Substitutions in a minibinder against a bacterial GntR family regulator

A phenylalanine sits on a helix of the target, a bacterial GntR family transcriptional regulator, with lysine, arginine and glutamate side chains around it. An 89-residue helical minibinder was modelled against this surface. All structures and binding effects described here were predicted by computation, and none was measured.

Target sequence: MHSGLNLAKADPRPIYLQIIEQVRQRIALGDWPAGFGLPSIRELSAELRVSVITVKRAYFELEREGVIVTRHGIGSVVAEVPDLQDRLFEAQLQPLLETLADLAVRHQLPIEALRARLAEAIRRAEDCS

Starting binder: SLKEEITAGAVEMAKQGYSKDQILNFIYQSAKSFSNKELIELLGMVVEALQELAKSSGGKVRELAEELARMLKFFRKTDIEEYEEDQNQ

Co-folded model of the target and the binder:
């Protein structure tokens, strides 16, 4: 199975945290719906060229947070709980909004100019899809 | 042995009030070359040592030992998952 996860050399965070965030992102964006089967720990370790221990650490944290469920003999799947996708999307979105708001305040960017720039950015994203 | 040295280091960190995450990072860095089985054995040694320390050190060390025991249970559970995936190839 090819996960589509990609570890960035420029990212200074520990590798297990990068795995956690990318799994959350796949779920938040709908690429991995409820019940979706995650790569096995060995498969992801081989694909990303990281230790089995690093992947186990990431999967443990995801299970502890209720993002995935690991079942004896079956593997790990995206948790089938209401609102998981929305929760993870909001968790991803909120810090971005805070960063954007901070920049706008510091540069004294009026709210209407920010709205216009956001609308244009959305339009570009839709055209590139 | 290396496992005994790492266990002793983890116990000393617990005595000095280090957090679960700090102790786990120490273990992971010290045991980078360990197989999954060796890491599970090491974690078992650390949990047992912390449970013994908790008898004389109070509730914070006990809570740490309980958190690490949960992690150990997860690591053991995923050994079987990996074995069954190998059978499917």
């Amino acid at each position: 199975m090819h996960s589509g996860l990609n570890l960035a050399k420029a990212d200074p965070r520990p590798i297990y945290l990068q795995i956690i965030e990318q799994v959350r992102q796949r779920i938040a964006l709908g690429d991995w719906p409820a019940g979706f089967g995650l790569p096995s720990i060995r498969e992801l370790s081989a694909e990303l060229r990281v230790s089995v221990i690093t992947v186990k650490r990431a999967y443990f944290e995801l299970e502890r947070e209720g993002v995935i469920v690991t079942r004896h003999g079956i593997g790990s799947v995206v948790a089938e709980v209401p609102d998981l996708q929305d929760r993870l999307f909001e968790a991803q979105l909120q810090p971005l909004l805070e960063t954007l708001a901070d920049l706008a305040v510091r540069h004294q960017l009026p709210i209407e100019a920010l709205r216009a720039r956001l609308a244009e950015a959305i339009r570009r994203a839709e055209d590139c899809s | 042995s290396l496992k005994e040295e790492i266990t002793a280091g983890a116990v000393e960190m617990a005595k000095q009030g280090y957090s679960k995450d700090q102790i786990l990072n120490f273990i992971y860095q010290s045991a980078k070359s360990f197989s999954n089985k060796e890491l599970i054995e090491l974690l078992g040694m650390v949990v047992e040592a912390l449970q013994e320390l908790a008898k004389s050190s109070g509730g914070k060390v006990r809570e740490l030992a309980e958190e690490l025991a949960r992690m150990l249970k997860f690591f053991r559970k995923t050994d079987i998952e990996e074995y069954e995936e190998d059978q499917n190839q």

The binder's fourth helix made most of the initial contacts, reaching from target F60 to target R42, with help from the second and third helices. Every substitution was made in the binder, and each mutant was built from and compared with the incumbent, the best design up to then.

The first mutant changed F to Q at position 75, where the phenylalanine lay against target K56 and hydrogen-bonded to it through the backbone. Predicted affinity fell. No reliable pose emerged, possibly because polar glutamine could not replace a ring against the lysine's hydrocarbon stem.

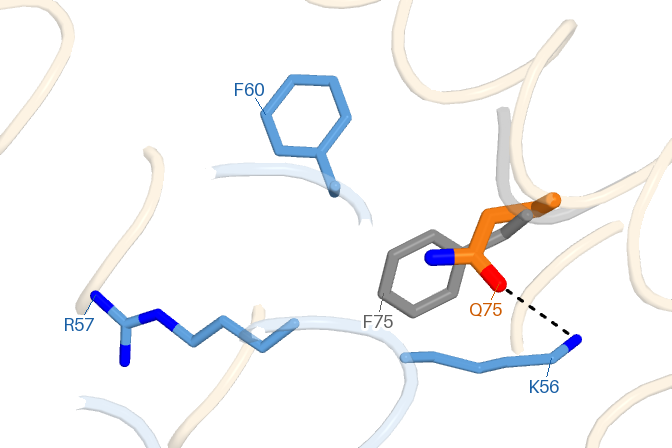
F to Q at position 75 near target K56, R57 and F60, with the old side chain gray, the new one orange and target residues blue. Dashes in these pictures mark polar contacts in a single prediction; the discussion ignores those that don't recur across predictions.

Next came K to I at position 20, a second-helix lysine close to the like-charged target R64. Predicted affinity held level. Isoleucine only grazed target R57, and binder D21 gained a salt bridge to that arginine, but binder T78 and D79 lost their bonds to target K56. These shifts may have cancelled.

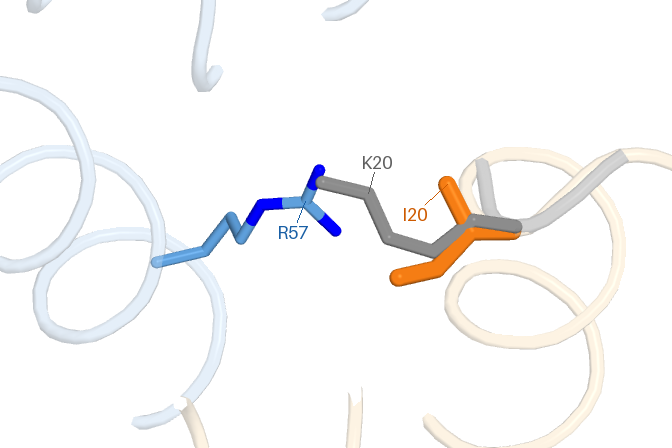
K to I at position 20 beside target R57, with the old binder laid onto the new pose.

K to Y at position 20 was then paired with N to F at position 36. The lysine neighboured target R64, and the third-helix asparagine hydrogen-bonded to target K56. The pair made no appreciable difference in silico. Tyrosine brushed target F60, E61 and R64, while phenylalanine rested on K56, perhaps offsetting the lost hydrogen bond.

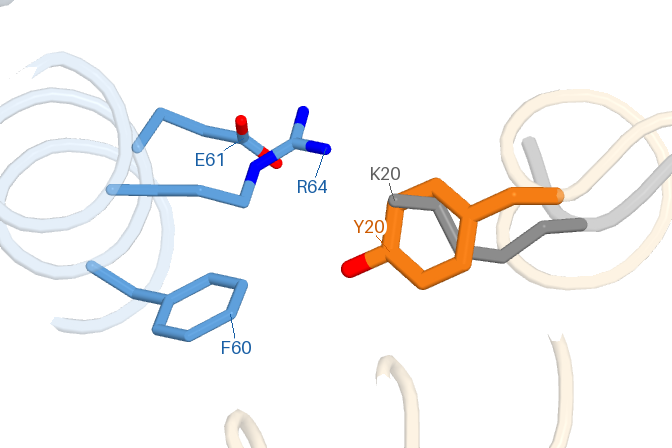
K to Y at position 20 near target F60, E61 and R64.

Another mutant combined Y to I at position 28 with M to R at position 71. The tyrosine had covered target I53 and R57, and the methionine target F60. It underperformed in silico and gave no dependable pose. Arginine may have been unwelcome between target R57 and R64, though the two effects could not be separated.

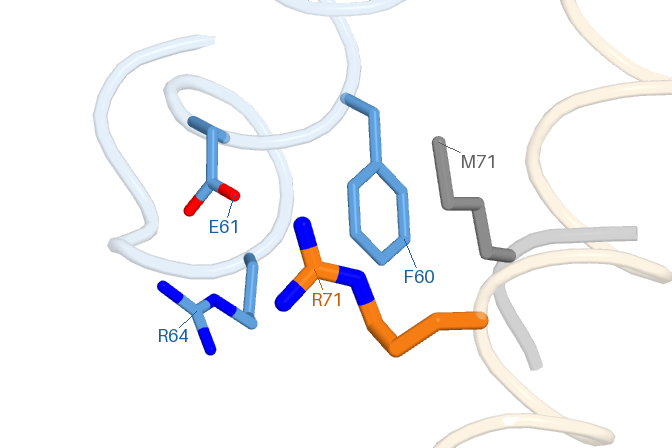
M to R at position 71 near target F60, E61 and R64, with the mutant laid onto the earlier design's pose.

E to M at position 81 replaced a fourth-helix glutamate that skimmed target T70, G75 and S76. Predicted affinity rose, and this mutant became the incumbent. Methionine settled against target T70, R71, H72 and G75. A flexible nonpolar chain probably suited this strand-and-loop surface better than a carboxylate, which is costly to strip of water.

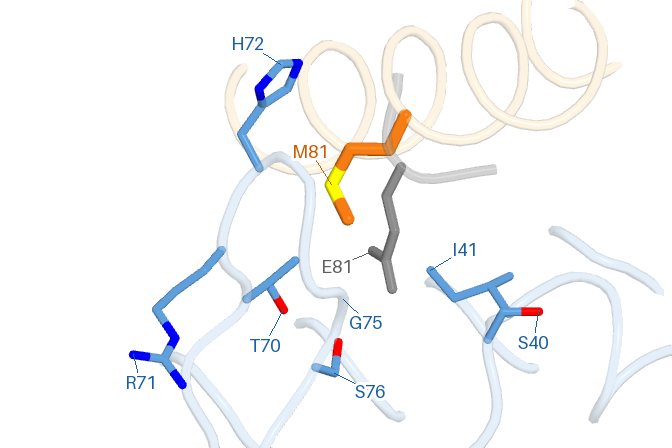
E to M at position 81 among target S40, I41, T70, R71, H72, G75 and S76.

K to E at position 37 came together with T to M at position 78. The lysine had no lasting target contact, while the threonine touched target I41 and hydrogen-bonded to target K56. The mutant outperformed the incumbent in silico, and both substitutions were kept. Methionine spanned target I41, K56 and T70, and binder E82 gained a hydrogen bond to the I41 backbone. Fuller packing was a plausible cause, but E37, although it made no steady contact, could also have contributed.

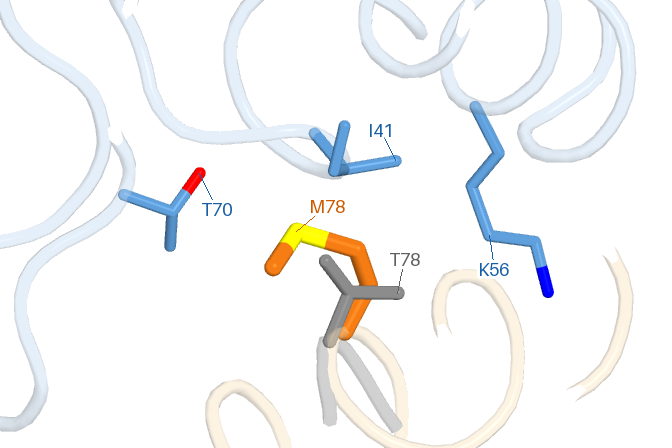
T to M at position 78 with target I41, K56 and T70.

The same sites then received E to L at position 37, still off the interface, and M to T at position 78, where methionine bridged target I41, K56 and T70. Predicted affinity dropped. Leucine found no partner, threonine reached only I41, and binder E82 lost its backbone hydrogen bond. This again suggested a preference for the longer chain at 78, without isolating it.

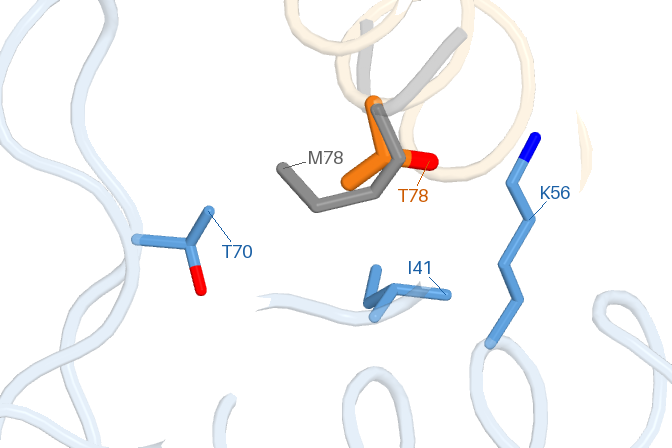
M to T at position 78 with target I41, K56 and T70.

A to E at position 8 altered a first-helix residue with no persistent target contact. Predicted affinity was essentially unchanged. The glutamate also stayed clear of the target, which likely explained the indifference.

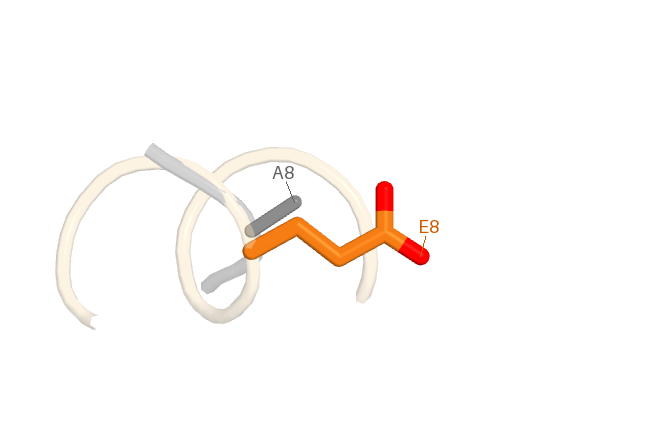
A to E at position 8, with no target residue close enough to draw.

N to E at position 25 was combined with D to W at position 79. The asparagine had hydrogen-bonded to target R57, and the aspartate had formed a salt bridge with target K56. This mutant underperformed in silico. Glutamate made no steady contact, tryptophan leaned on K56, and binder N36 lost its hydrogen bond to that lysine. Giving up polar partners for these basic residues probably hurt, though neither substitution could be blamed alone.

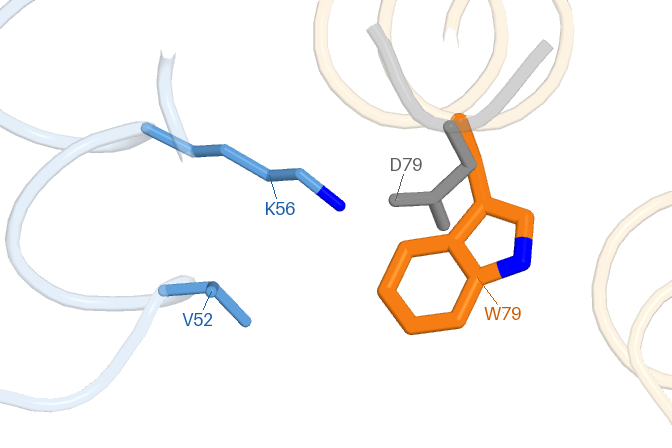
D to W at position 79 near target V52 and K56.

M to Y at position 71 replaced the methionine resting on target F60. Predicted affinity declined. Tyrosine touched target R57 and F60 and hydrogen-bonded to target E61, but binder K20 lost a salt bridge to E61 and binder N36 its bond to target K56. The rigid ring may have nudged the binder out of its preferred seating.

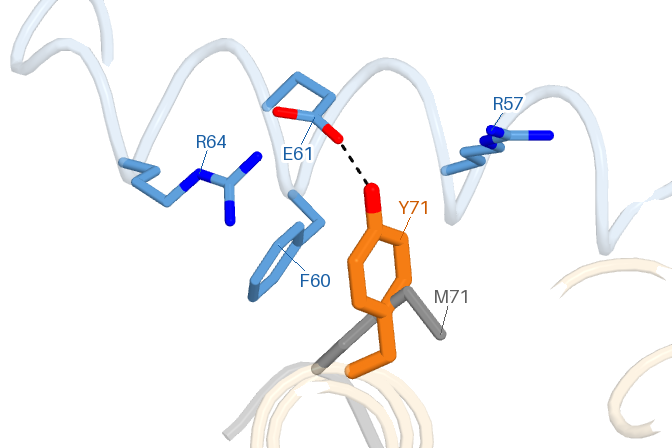
M to Y at position 71 among target R57, F60, E61 and R64.

With Y to R at position 28, the residue exchanged was a tyrosine lying on target I53. The mutant matched the incumbent in silico. Arginine held no steady contact, and binder N25 lost its hydrogen bond to target R57, so both interactions appeared dispensable here.

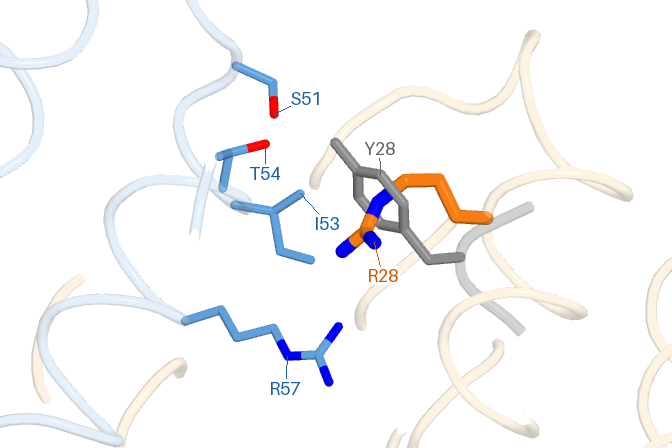
Y to R at position 28 near target S51, I53, T54 and R57.

I to V at position 40 shortened a third-helix side chain that only just reached target K56. Predicted affinity stayed about the same. Valine kept the glancing contact, so the missing carbon had presumably done little.

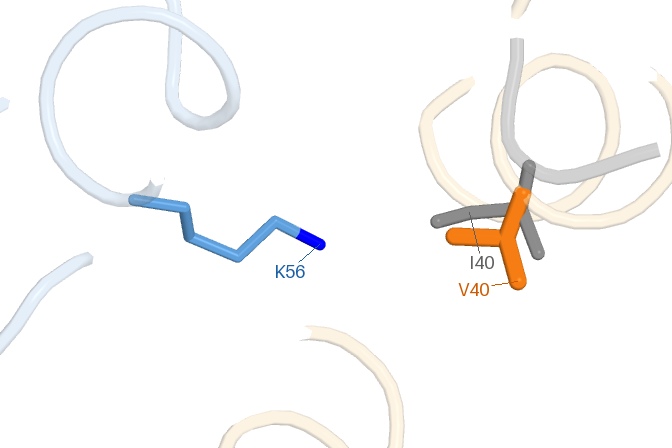
I to V at position 40 beside target K56.

N to A at position 36 removed an amide that now lay against target V52 and I53 and hydrogen-bonded to target K56. No clear change in predicted affinity followed. Alanine still touched I53, which suggested that the hydrogen bond was not essential.

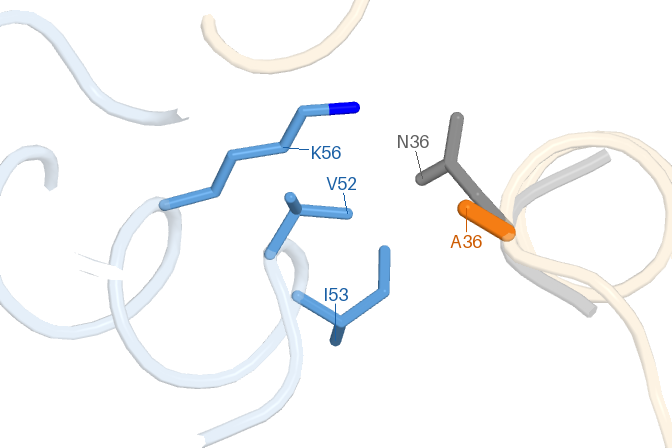
N to A at position 36 with target V52, I53 and K56.

N to M at position 36 replaced the same asparagine, with its contacts to target V52, I53 and K56. Predicted affinity fell sharply. Methionine lay on I53 and K56, while binder E82 lost its hold on target I41 and R42, including a salt bridge. That distant loss may have mattered, but the local contacts did not explain it, and bulk alone seemed insufficient because phenylalanine had been tolerated in an earlier double mutant.

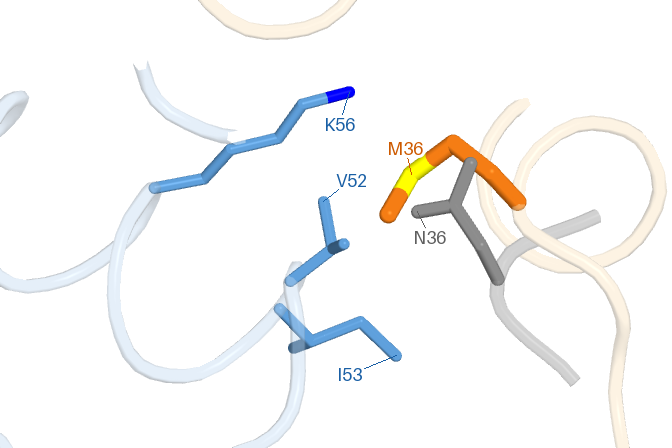
N to M at position 36 with target V52, I53 and K56.

G to E at position 58 changed a loop residue with no regular target contact. The mutant outperformed the incumbent in silico and took its place. Glutamate made no steady contact either. Elsewhere, binder Y28 gained a hydrogen bond to target K56, while binder K20, N25 and N36 lost polar contacts. The contacts did not account for the gain, though an effect on the loop or on charge attraction to the basic site was possible.

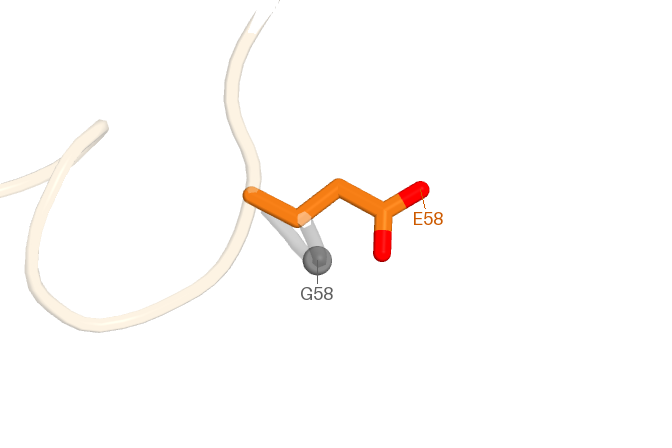
G to E at position 58, with no target residue close enough to draw.

M to Y at position 71 was repeated in this incumbent, whose methionine touched both target R57 and F60. Predicted affinity fell steeply. Tyrosine kept both contacts and again hydrogen-bonded to target E61. The extra bond evidently did not compensate, perhaps because the ring fitted poorly.

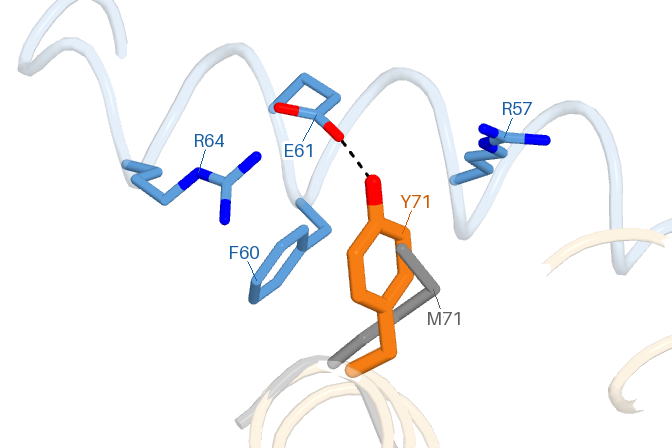
M to Y at position 71 in the E58 design, among target R57, F60, E61 and R64.

M to L at position 71 put a branched chain in place of that methionine on target R57 and F60. It underperformed in silico. Leucine reached only F60. Taken with the tyrosine mutants, this suggested that methionine's slender, flexible shape mattered as well as its hydrophobicity.

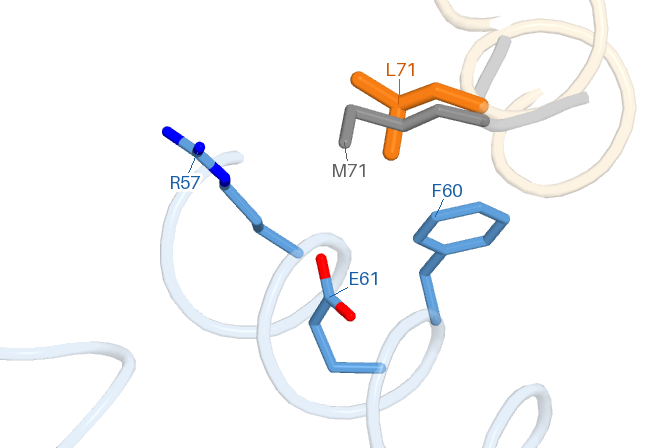
M to L at position 71 near target R57, F60 and E61.

F to M at position 74 removed a ring set against target Y59, F60 and E63. The fall in predicted affinity was large. Methionine touched target F60, E63 and T70 but missed Y59, and binder R70 came off F60. A broad aromatic face was probably needed against the two target rings.

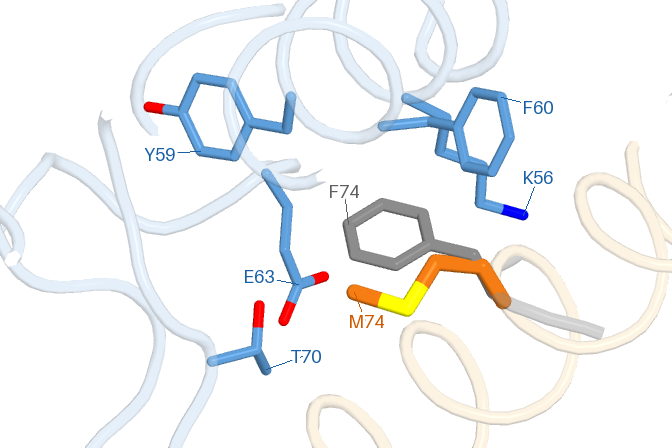
F to M at position 74 with target K56, Y59, F60, E63 and T70.

The best design overall carried K to E at position 37, G to E at position 58, T to M at position 78 and E to M at position 81. It far outperformed the starting binder in silico, with a confidently modelled interface.

Final binder: SLKEEITAGAVEMAKQGYSKDQILNFIYQSAKSFSNEELIELLGMVVEALQELAKSSEGKVRELAEELARMLKFFRKMDIMEYEEDQNQ

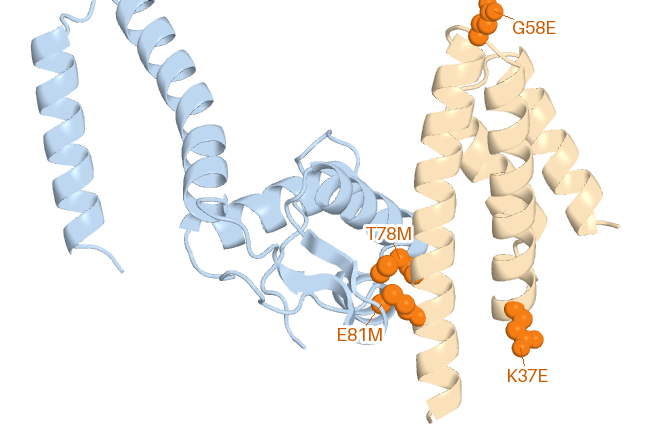
The whole final complex, with the target pale blue, the binder pale orange and side chains that differ from the start as orange spheres.

The predictions favored an interface carried by nonpolar side chains on the binder's fourth helix. They preferred methionine at 71 against target R57 and F60, phenylalanine at 74 against target Y59 and F60, and phenylalanine at 75 against target K56 and R57. Methionine at 81 suited the surface around target T70 and H72, and methionine at 78 suited target I41, although it was never tested alone. In the final model, acidic residues met the target's basic ones, with binder D21 on R57, D79 on K56, and E82 and D86 on R42. Glutamate at 58 was favored for unclear reasons, while positions 8, 20, 28 and 40 tolerated the single substitutions tried. The predictions argued against removing the ring at 74 or 75, placing a ring or branched chain at 71, and putting methionine at 36.